The target is the cell division protein FtsZ from the PVC group.

Target sequence: MTDPSEKRFSTLHVPRTLVMGVGSSGSLAVSGLSGLPEEVMVAAVDTDSKLLAGLEIDHFICVGESITHGLSAGGAVELGRQLLEKDSSGIRRKLRDVDLVILVGGLGGGTASGALPVVTRIAREAGCLILAVVSMPFDFEGKMKKSAAEDSLKRVRTHADAVIRISNERLLSRADSDISAEDAFSRSHQVVRDGVGMLCRLISSVGVCSLDFACIHTMLKNCDGFCNLALGRAAGPTRAEVVAESLLTHPLLGNVEPWARAQGVIVGITGGPSLTLREIETVMKKIQEKLPAEVWFNFGVLVDPDCGDDLSAMVLLAEQWKEPLVDSAGRQIAVRGRGGQAEFALETVGKGRFAHVNPTIYNNQDLDVPTYIRREIKLPR

Starting minibinder sequence: SKMTVEELIELAKEKIEKLKGDEEKIKYFIELYIAMFSFKNKNIQTQALEKLIKEIEKYEAEQ

Co-folded model of the target and the binder:
Amino acid sequence: MTDPSEKRFSTLHVPRTLVMGVGSSGSLAVSGLSGLPEEVMVAAVDTDSKLLAGLEIDHFICVGESITHGLSAGGAVELGRQLLEKDSSGIRRKLRDVDLVILVGGLGGGTASGALPVVTRIAREAGCLILAVVSMPFDFEGKMKKSAAEDSLKRVRTHADAVIRISNERLLSRADSDISAEDAFSRSHQVVRDGVGMLCRLISSVGVCSLDFACIHTMLKNCDGFCNLALGRAAGPTRAEVVAESLLTHPLLGNVEPWARAQGVIVGITGGPSLTLREIETVMKKIQEKLPAEVWFNFGVLVDPDCGDDLSAMVLLAEQWKEPLVDSAGRQIAVRGRGGQAEFALETVGKGRFAHVNPTIYNNQDLDVPTYIRREIKLPR
Amino acid sequence: SKMTVEELIELAKEKIEKLKGDEEKIKYFIELYIAMFSFKNKNIQTQALEKLIKEIEKYEAEQ
């Protein structure tokens, strides 16, 4: 850790991030993460040394080897907890210089159900900002696993700053009546990888408009309940509309009106060099039209050549918020009807680089901005 | 004590007009600025403009 005064200057918006998979399912989910910025480390923690050795992951910690001889805890929640309690030094070392830890686990299994609450507490003791991303068991896994998962979730919530709860059952549709258990779990792991991977890239990449550490800190510290995840990805000429609809109707949002009850929202957009203003506007406009007048809001945009023709987006949505809603200026958000004054102010845009821009015309046009305006805007070197 | 949406619009415009650096980055700042005029929720519009200004200031500091 550098001098605190130097921390104020040096890359304040790029946190040192650790993504840690806990238990067999969590370890499998994070092992597929790829293309992450250098500031992001990925680690796996499990009792099963053979599973860990088979993963494509740079860092792993096998706990309780002297007792289990490197084998699974066999679903015993209390054994998973005890093993982590007694063998935590490796985990504490990994967390030592971490600003943000993203803990990933499939609750209901013995190792993760017992261990994840312990790891969450250790991360709290280490001073990390903590996001827990937990999957809840499919219905086919049975009521005992569901009960164990719910008990463990309560304990994780005691120490985590925010929890994204992935309802595995919501990831299935009627078209999935013949899906194998392996494919169902693989789908769950992929949703976790997509969400965690995109979040990490938006936070840690140099982008058009980054999600900095202050933004993530505010979201996680104020989230009072569960943080909801929505994802969308599409290619082709209608990709922005398809992505926006995917976000708005995402299965993980399950509630009848989650958007109308939102109190805090983050939107992340990624695309290749072909990403256009109109596409960004389409996604942002469709989301903000569903949000209440009083909501904490932030966003990030990343242009990544590796996306090709894909447009991807994510939403984090909190229905409960610990502090009174305030705008970024510190004023409490209680004002309906502020909208009329902003439209009048838009006429002041008509000079300098913006001399030929009329916001009303711009809102109604195919963004066919005259070429000379675009070149003039690019001239300052 | 804090800026109105109108003041934020003018501040963002001023900062973009004076901004030096990579052409493509400045282009995206301009495009984000323009897109925010389509926002109907004024609370969100205010917060988006504040975010944009903060990003521009961060970029200025890196130059």
């Amino acid at each position: 850790m550098t001098d605190p005064s130097e921390k104020r200057f040096s890359t304040l918006h790029v946190p040192r991030t650790l993504v840690m998979g806990v238990g067999s399912s969590g370890s499998l989910a994070v092992s597929g993460l790829s293309g992450l910025p250098e500031e992001v480390m990925v680690a796996a923690v499990d009792t099963d040394s053979k599973l860990l050795a088979g993963l494509e992951i740079d860092h792993f910690i096998c706990v309780g080897e002297s007792i289990t001889h490197g084998l699974s805890a066999g679903g015993a929640v209390e054994l998973g907890r005890q093993l982590l309690e007694k063998d935590s030094s490796g985990i504490r070392r990994k967390l030592r210089d971490v600003d943000l830890v993203i803990l990933v686990g499939g609750l209901g299994g013995g190792t993760a159900s017992g261990a994840l609450p312990v790891v969450t507490r250790i991360a709290r003791e280490a001073g990390c900002l903590i996001l827990a991303v937990v999957s809840m068991p499919f219905d086919f896994e049975g009521k005992m696993k569901k009960s164990a998962a719910e008990d463990s979730l309560k304990r994780v919530r005691t120490h985590a700053d925010a929890v994204i709860r992935i309802s595995n059952e919501r990831l299935l549709s009627r078209a999935d009546s013949d899906i194998s258990a392996e494919d169902a779990f693989s789908r769950s792991h992929q949703v976790v990888r997509d969400g965690v991977g995109m979040l990490c890239r938006l936070i840690s990449s140099v982008g058009v408009c980054s999600l900095d550490f202050a933004c993530i800190h505010t979201m996680l510290k104020n989230c009072d309940g569960f943080c909801n995840l929505a994802l969308g990805r599409a290619a082709g000429p209608t990709r922005a509309e398809v992505v926006a609809e995917s976000l708005l109707t995402h299965p993980l949002l399950g509630n009848v009106e989650p958007w109308a009850r939102a109190q805090g929202v983050i939107v992340g957009i990624t695309g290749g060099p072909s990403l256009t203003l109109r596409e960004i506007e389409t996604v942002m406009k469709k989301i903000q039209e569903k949000l209440p007048a009083e909501v904490w809001f932030n966003f990030g945009v990343l242009v990544d050549p590796d996306c090709g023709d894909d447009l991807s987006a994510m939403v984090l949505l909190a229905e409960q918020w610990k502090e009174p809603l305030v705008d970024s200026a510190g004023r409490q958000i209680a004002v309906r009807g502020r909208g009329g004054q902003a439209e009048f102010a838009l006429e002041t845009v008509g000079k300098g680089r913006f001399a030929h821009v009329n916001p009303t015309i711009y809102n109604n046009q195919d963004l066919d901005v005259p070429t000379y305006i675009r070149r003039e805007i690019k001239l300052p070197r | 004590s804090k800026m109105t949406v109108e003041e934020l619009i003018e501040l963002a415009k001023e900062k973009i007009e004076k901004l030096k650096g990579d052409e493509e980055k400045i282009k995206y700042f301009i495009e984000l600025y323009i897109a925010m005029f389509s926002f109907k929720n004024k609370n969100i519009q205010t917060q988006a403009l504040e975010k944009l200004i903060k990003e521009i200031e961060k970029y200025e500091a890196e130059q």

Nothing here is measured in an assay; every structure and every effect on binding is a model's prediction.

## Q47R and K51R

Binder Q47 hydrogen-bonds to the target backbone at V295 and F297 and rests against W296 and F297. Binder K51, also in helix 3, bonds to target N298 and the backbone of S210 and F299. Would swapping in Q47R and K51R be an upgrade for binding?

No, it is a large predicted downgrade, and the mutant cannot be placed reliably on the target. Backbone hydrogen bonds demand precise geometry, which the bulkier arginine may miss even where it preserves the charge. Neither substitution can be blamed alone, and the starting design remains the current lead.

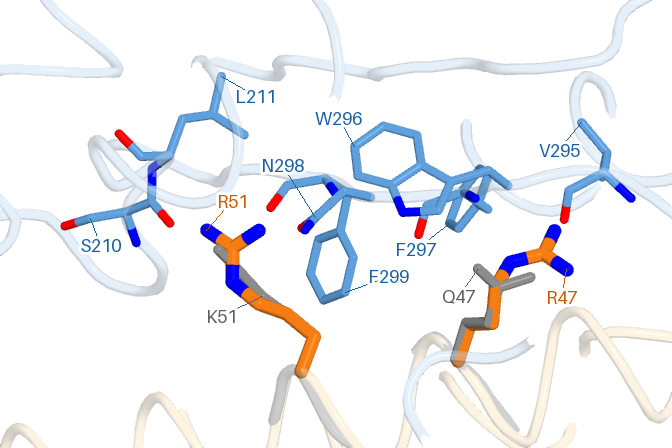
Q47R and K51R near target S210 and V295 to F299, with old side chains gray, new ones orange and target residues blue. The close-ups each come from a single predicted structure, whose polar contacts are dashed; the text follows the consensus of the predictions, so the two can differ.

## K27I and Q47D

Binder K27, in helix 2, has no consistent target partner, while Q47 bonds to the target backbone. Do K27I and Q47D improve complementarity at the interface?

No, predicted binding worsens sharply, and no convincing complex emerges. Aspartate is shorter than glutamine and lacks its hydrogen-bond donor, making Q47D the likelier cause, though K27I may contribute.

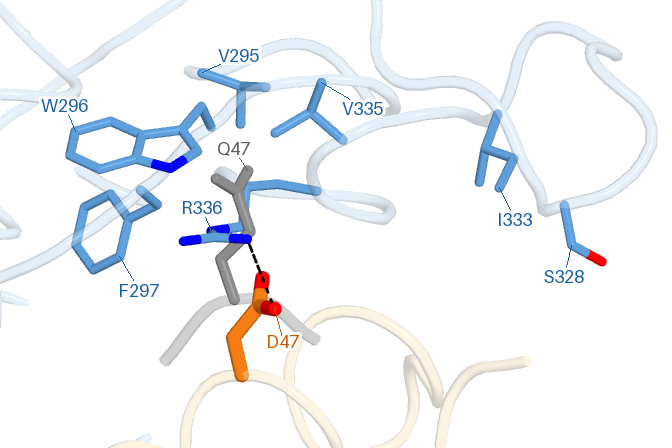
Q47D beside target V295, W296 and F297.

## E23N and Q47R

Binder E23, in helix 2, makes no lasting contact, whereas Q47 lies along target V295 to F297. Is binding lower or higher after E23N and Q47R?

It is predicted to be far lower, with the binder's placement uncertain. All three mutants that replace Q47 fare badly despite different companion substitutions, suggesting that this stretch of target backbone needs the glutamine amide.

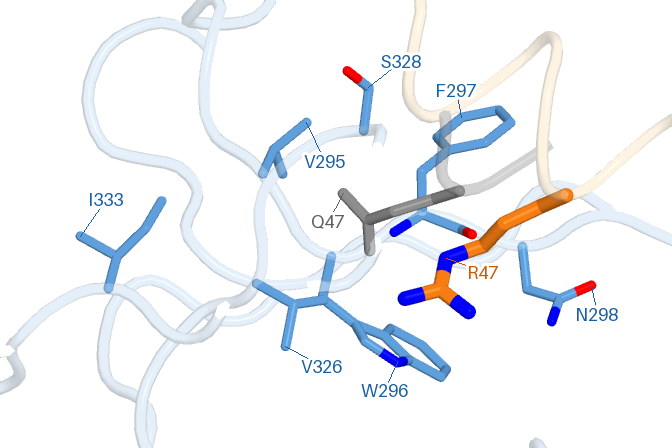
Q47R beside target V295, W296, F297 and N298.

## L32M and Q45T

Binder L32, in helix 2, only grazes target V208, C209, I280 and F299. Binder Q45, in helix 3, has no regular partner. Suppose someone swaps in L32M and Q45T. Is that an upgrade?

No, the computed result is a large downgrade, with no dependable bound arrangement. The old contacts do little to explain it. Threonine may unsettle the helix, or methionine may fit less neatly than leucine.

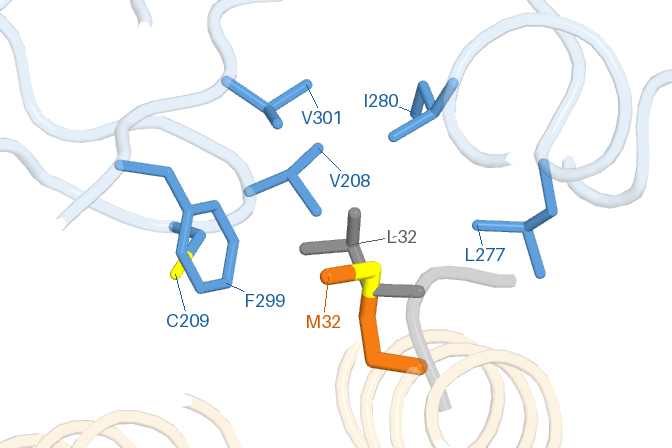
L32M among target V208, C209, I280 and F299.

## K40Y

Binder K40 sits in the loop between helices 2 and 3 and brushes target Q288. Does K40Y improve the fit?

No, modelled binding is much worse, and the binder no longer docks convincingly. So light a contact does not account for the loss. Perhaps the loop cannot accommodate an aromatic ring here, or the positive charge matters.

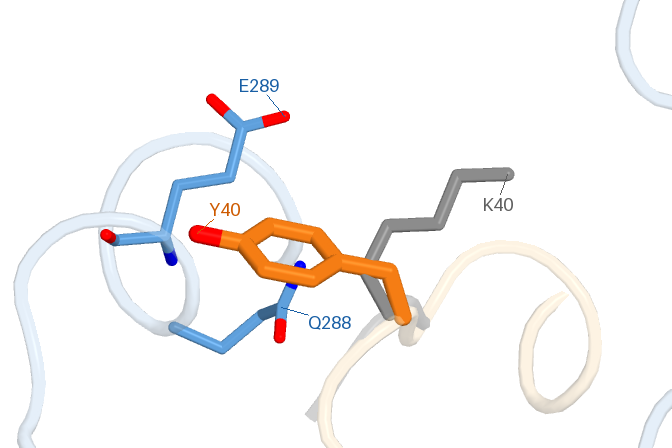
K40Y near target Q288 and E289.

## L32P and K42R

Binder L32 skims the hydrophobic patch around target I280 and F299, while binder K42, at the start of helix 3, has no steady partner. Is binding lower or higher after L32P and K42R?

Lower, by prediction, and the mutant's position on the target is unresolved. Proline lacks the backbone NH that a helix relies on, so a distorted helix 2 is plausible, although the effect of K42R cannot be separated out.

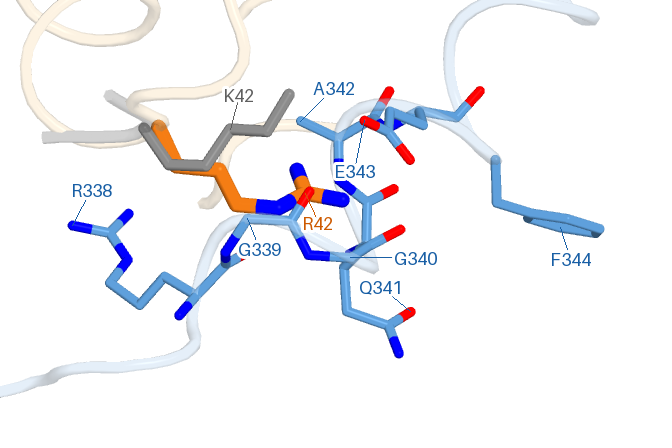
K42R near target R338 to F344.

## E31M

Binder E31, in helix 2, lies against target L277. Would swapping in E31M be an upgrade?

Yes, a large predicted upgrade, and this mutant becomes the current lead. M31 touches both T276 and L277 of the target. The binder also shifts, bringing its L32 against target I280 and F299 and its I34 against target L277. Burying a carboxylate beside leucine is costly, so a flexible nonpolar side chain probably lets this face of the helix settle more snugly.

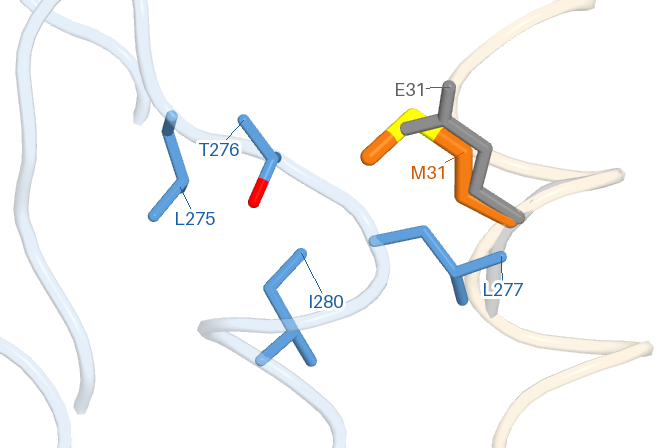
E31M beside target L275, T276, L277 and I280.

## F39L and E62Q

Binder loop residue F39 contacts target M284 and Q288, and binder E62, late in helix 3, touches the target's S10. Do F39L and E62Q improve complementarity?

Yes, predicted binding improves, and both join the current lead. L39 keeps the old partners and adds target K285, while Q62 has no persistent contact. As the binder repositions, its M36 reaches target M284, and its Y33, I34 and F37 leave target P380. The smaller leucine may nestle better against the target helix, but removing the charge at 62 could also help.

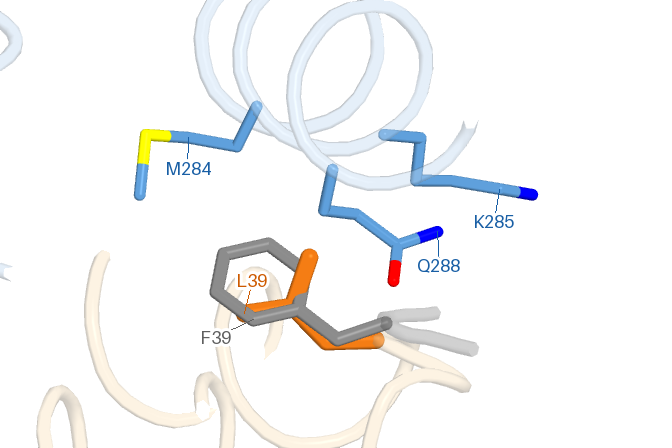
F39L beside target M284, K285 and Q288.

## E23W and I44T

In the current lead, binder E23 just reaches target L379. Binder I44, in helix 3, nests among target Q288, L291, V295 and F297. Is binding lower or higher after E23W and I44T?

It is expected to be much lower. T44 keeps Q288 and F297 and hydrogen-bonds to Q288, but loses L291 and V295. Binder W23 meets target Y372, binder N41 gains a bond to the backbone of target L291, and binder K58 loses its salt bridge to target D212. The new contacts probably cannot repay the loss of a well-filled hydrophobic pocket, though W23 may share the blame.

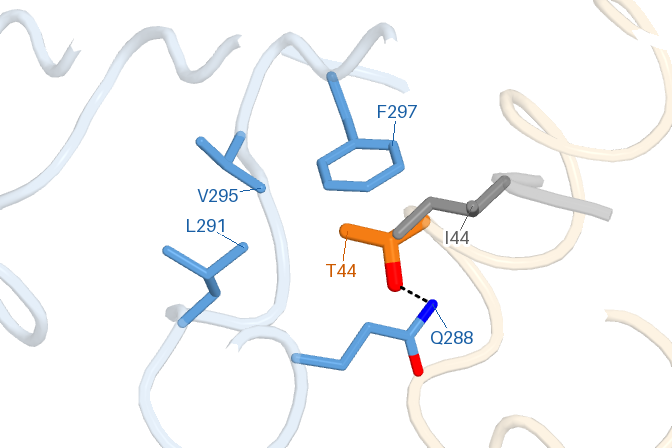
I44T among target Q288, L291, V295 and F297.

## K51E

Binder K51 rests on target C209 and F299 and hydrogen-bonds to N298 and the backbone of S210 and F299. Suppose K51E goes in. Is that an upgrade?

No, it is a steep predicted downgrade that leaves no trustworthy complex. Glutamate cannot donate hydrogen bonds as lysine does, and nearby target D212 may repel it. This single substitution shows that position 51 matters in its own right.

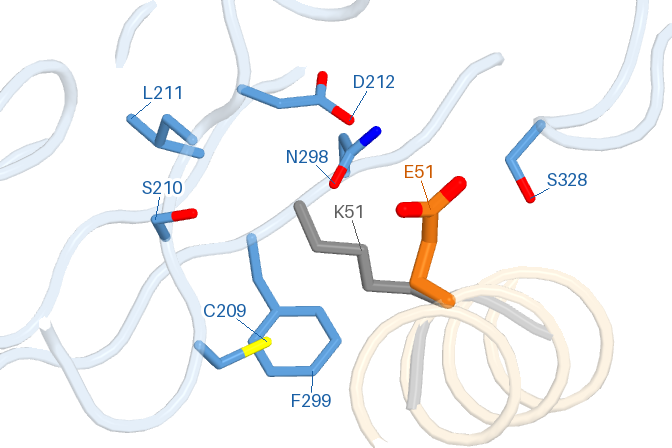
K51E near target C209, S210, D212, N298 and F299.

## Y28I and K51F

Binder Y28, in helix 2, leans on target V208 and V303, while binder K51 links target S210 and F299. Do Y28I and K51F improve the fit?

No, computed binding worsens greatly, and the mutant finds no clear seat. Phenylalanine cannot supply lysine's hydrogen bonds, a likely cause in light of K51E. Losing the ring at 28 may add to the damage.

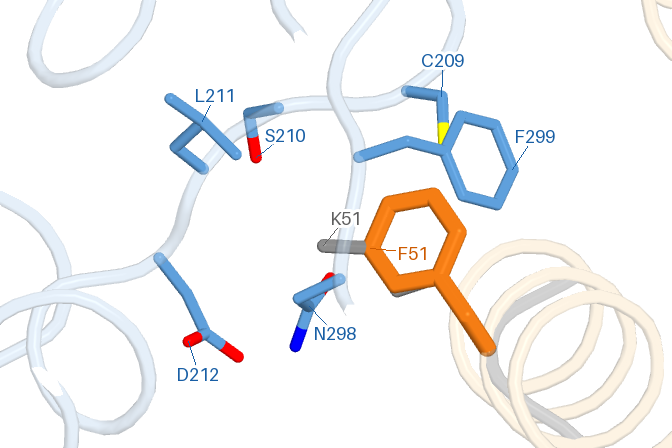
K51F near target C209, S210, N298 and F299.

## Y28F and L32M

Binder Y28 contacts target V208 and V303. One helical turn along, binder L32 contacts target V208 and I280. Is binding lower or higher after Y28F and L32M?

Predicted binding is lower, so the current lead stands. F28 adds target V301, and M32 keeps I280 while trading V208 for F299 and V301. The binder moves, and its K25 loses a hydrogen bond to the backbone of target G207. Both mutants containing L32M fare worse, hinting that branched leucine suits this patch better, though neither isolates it.

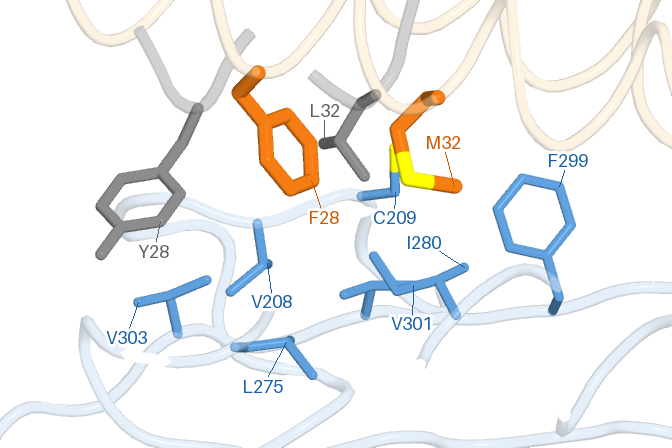
Y28F and L32M among target V208, I280, F299, V301 and V303.

## M31Q

Binder M31 covers target T276 and L277. Would swapping in M31Q be an upgrade?

No, it is modelled as a large downgrade. Q31 retains only L277, the binder shifts, and its K58 loses the salt bridge to target D212. Glutamine is uncharged and close to methionine in size, so the benefit of E31M probably comes from nonpolar packing more than from simply removing a charge.

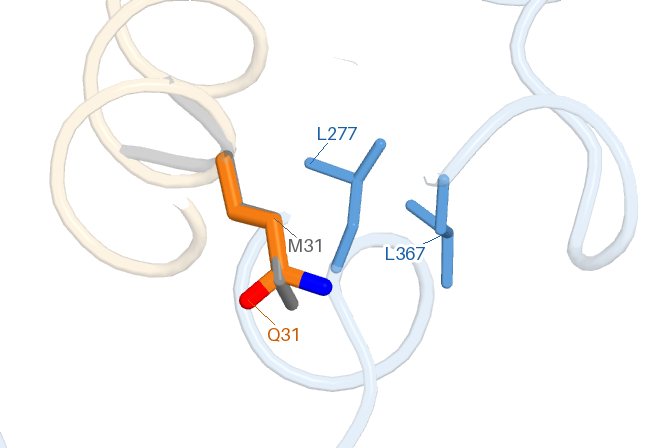
M31Q near target L277 and L367.

## L39T

Binder L39 sits against M284, K285 and Q288 on a target helix. Does L39T improve complementarity?

No, predicted binding falls steeply, and the bound arrangement becomes uncertain. Both phenylalanine and leucine support a complex here, so threonine is probably too short and polar to cover this surface.

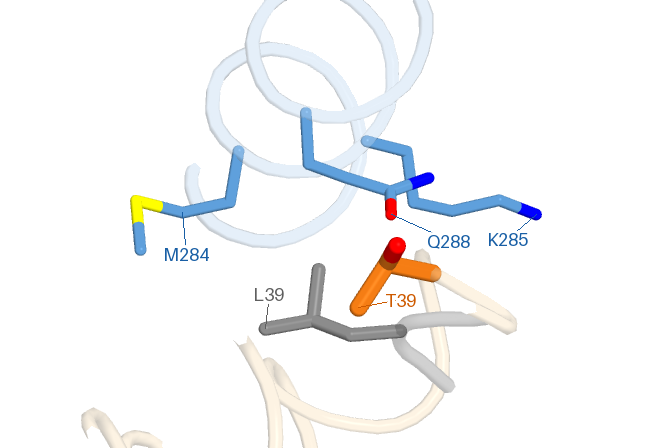
L39T beside target M284, K285 and Q288.

## Y28F and E55D

Binder Y28 still rests on target V208 and V303. Binder E55, in helix 3, touches target C209 and lies close to the like charge of target D212. Is binding lower or higher after Y28F and E55D?

Higher, by prediction, and both substitutions are kept. F28 again adds target V301, while D55 touches target V208 and is no longer close to D212. The shifted binder brings its I16 and I30 onto target L379 and its F29 onto V208. Binder K25 loses its bond to target G207, and binder L32 leaves target V208 and I280.

Since Y28F appears in both a worse and a better mutant, its companion seems to matter. Reduced charge repulsion at 55 is a plausible benefit, but neither substitution is tested alone.

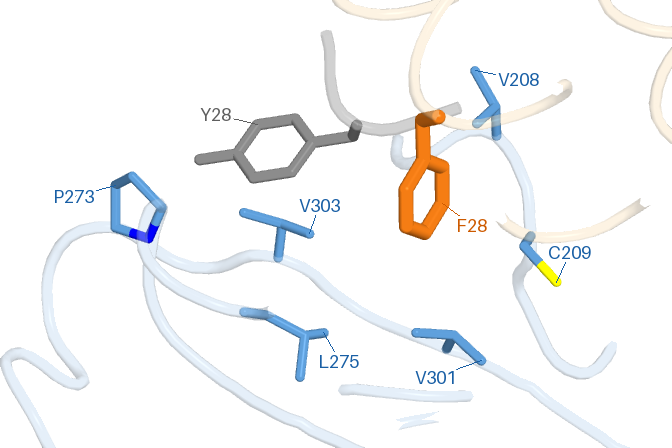
Y28F among target V208, C209, V301 and V303.

## Which design comes out best?

The best design carries Y28F, E31M, F39L, E55D and E62Q. It is predicted to bind far better than the start, and its interface is modelled with confidence.

Final sequence: SKMTVEELIELAKEKIEKLKGDEEKIKFFIMLYIAMFSLKNKNIQTQALEKLIKDIEKYEAQQ

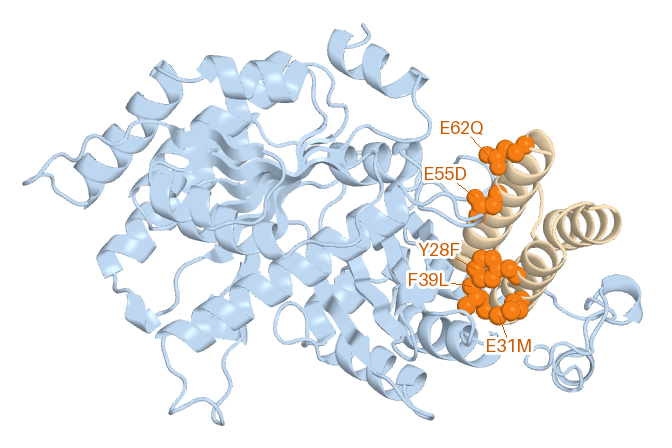
The whole final complex, with the target pale blue, the binder pale orange and side chains that differ from the start as orange spheres.

## What does this target want from a binder?

The predictions favor precise polar anchors on helix 3: glutamine at 47, bonding to the target backbone at V295 and F297, and lysine at 51, reaching the backbone of target S210. Every mutant that replaces either fares far worse.

Around these, they favor well-fitted nonpolar side chains: methionine at 31 against target T276 and L277, leucine at 39 against target M284 and Q288, and isoleucine at 44 among target L291, V295 and F297. With less direct evidence, they support an aromatic ring at 28 and leucine at 32 near target V301, and the shorter aspartate at 55.

They disfavor polar replacements at binder positions 31, 39 and probably 44, tyrosine at 40, a negative charge at 51, and probably proline within helix 2. Extra contacts alone do not ensure better predicted binding, especially when they come at the cost of existing hydrophobic packing.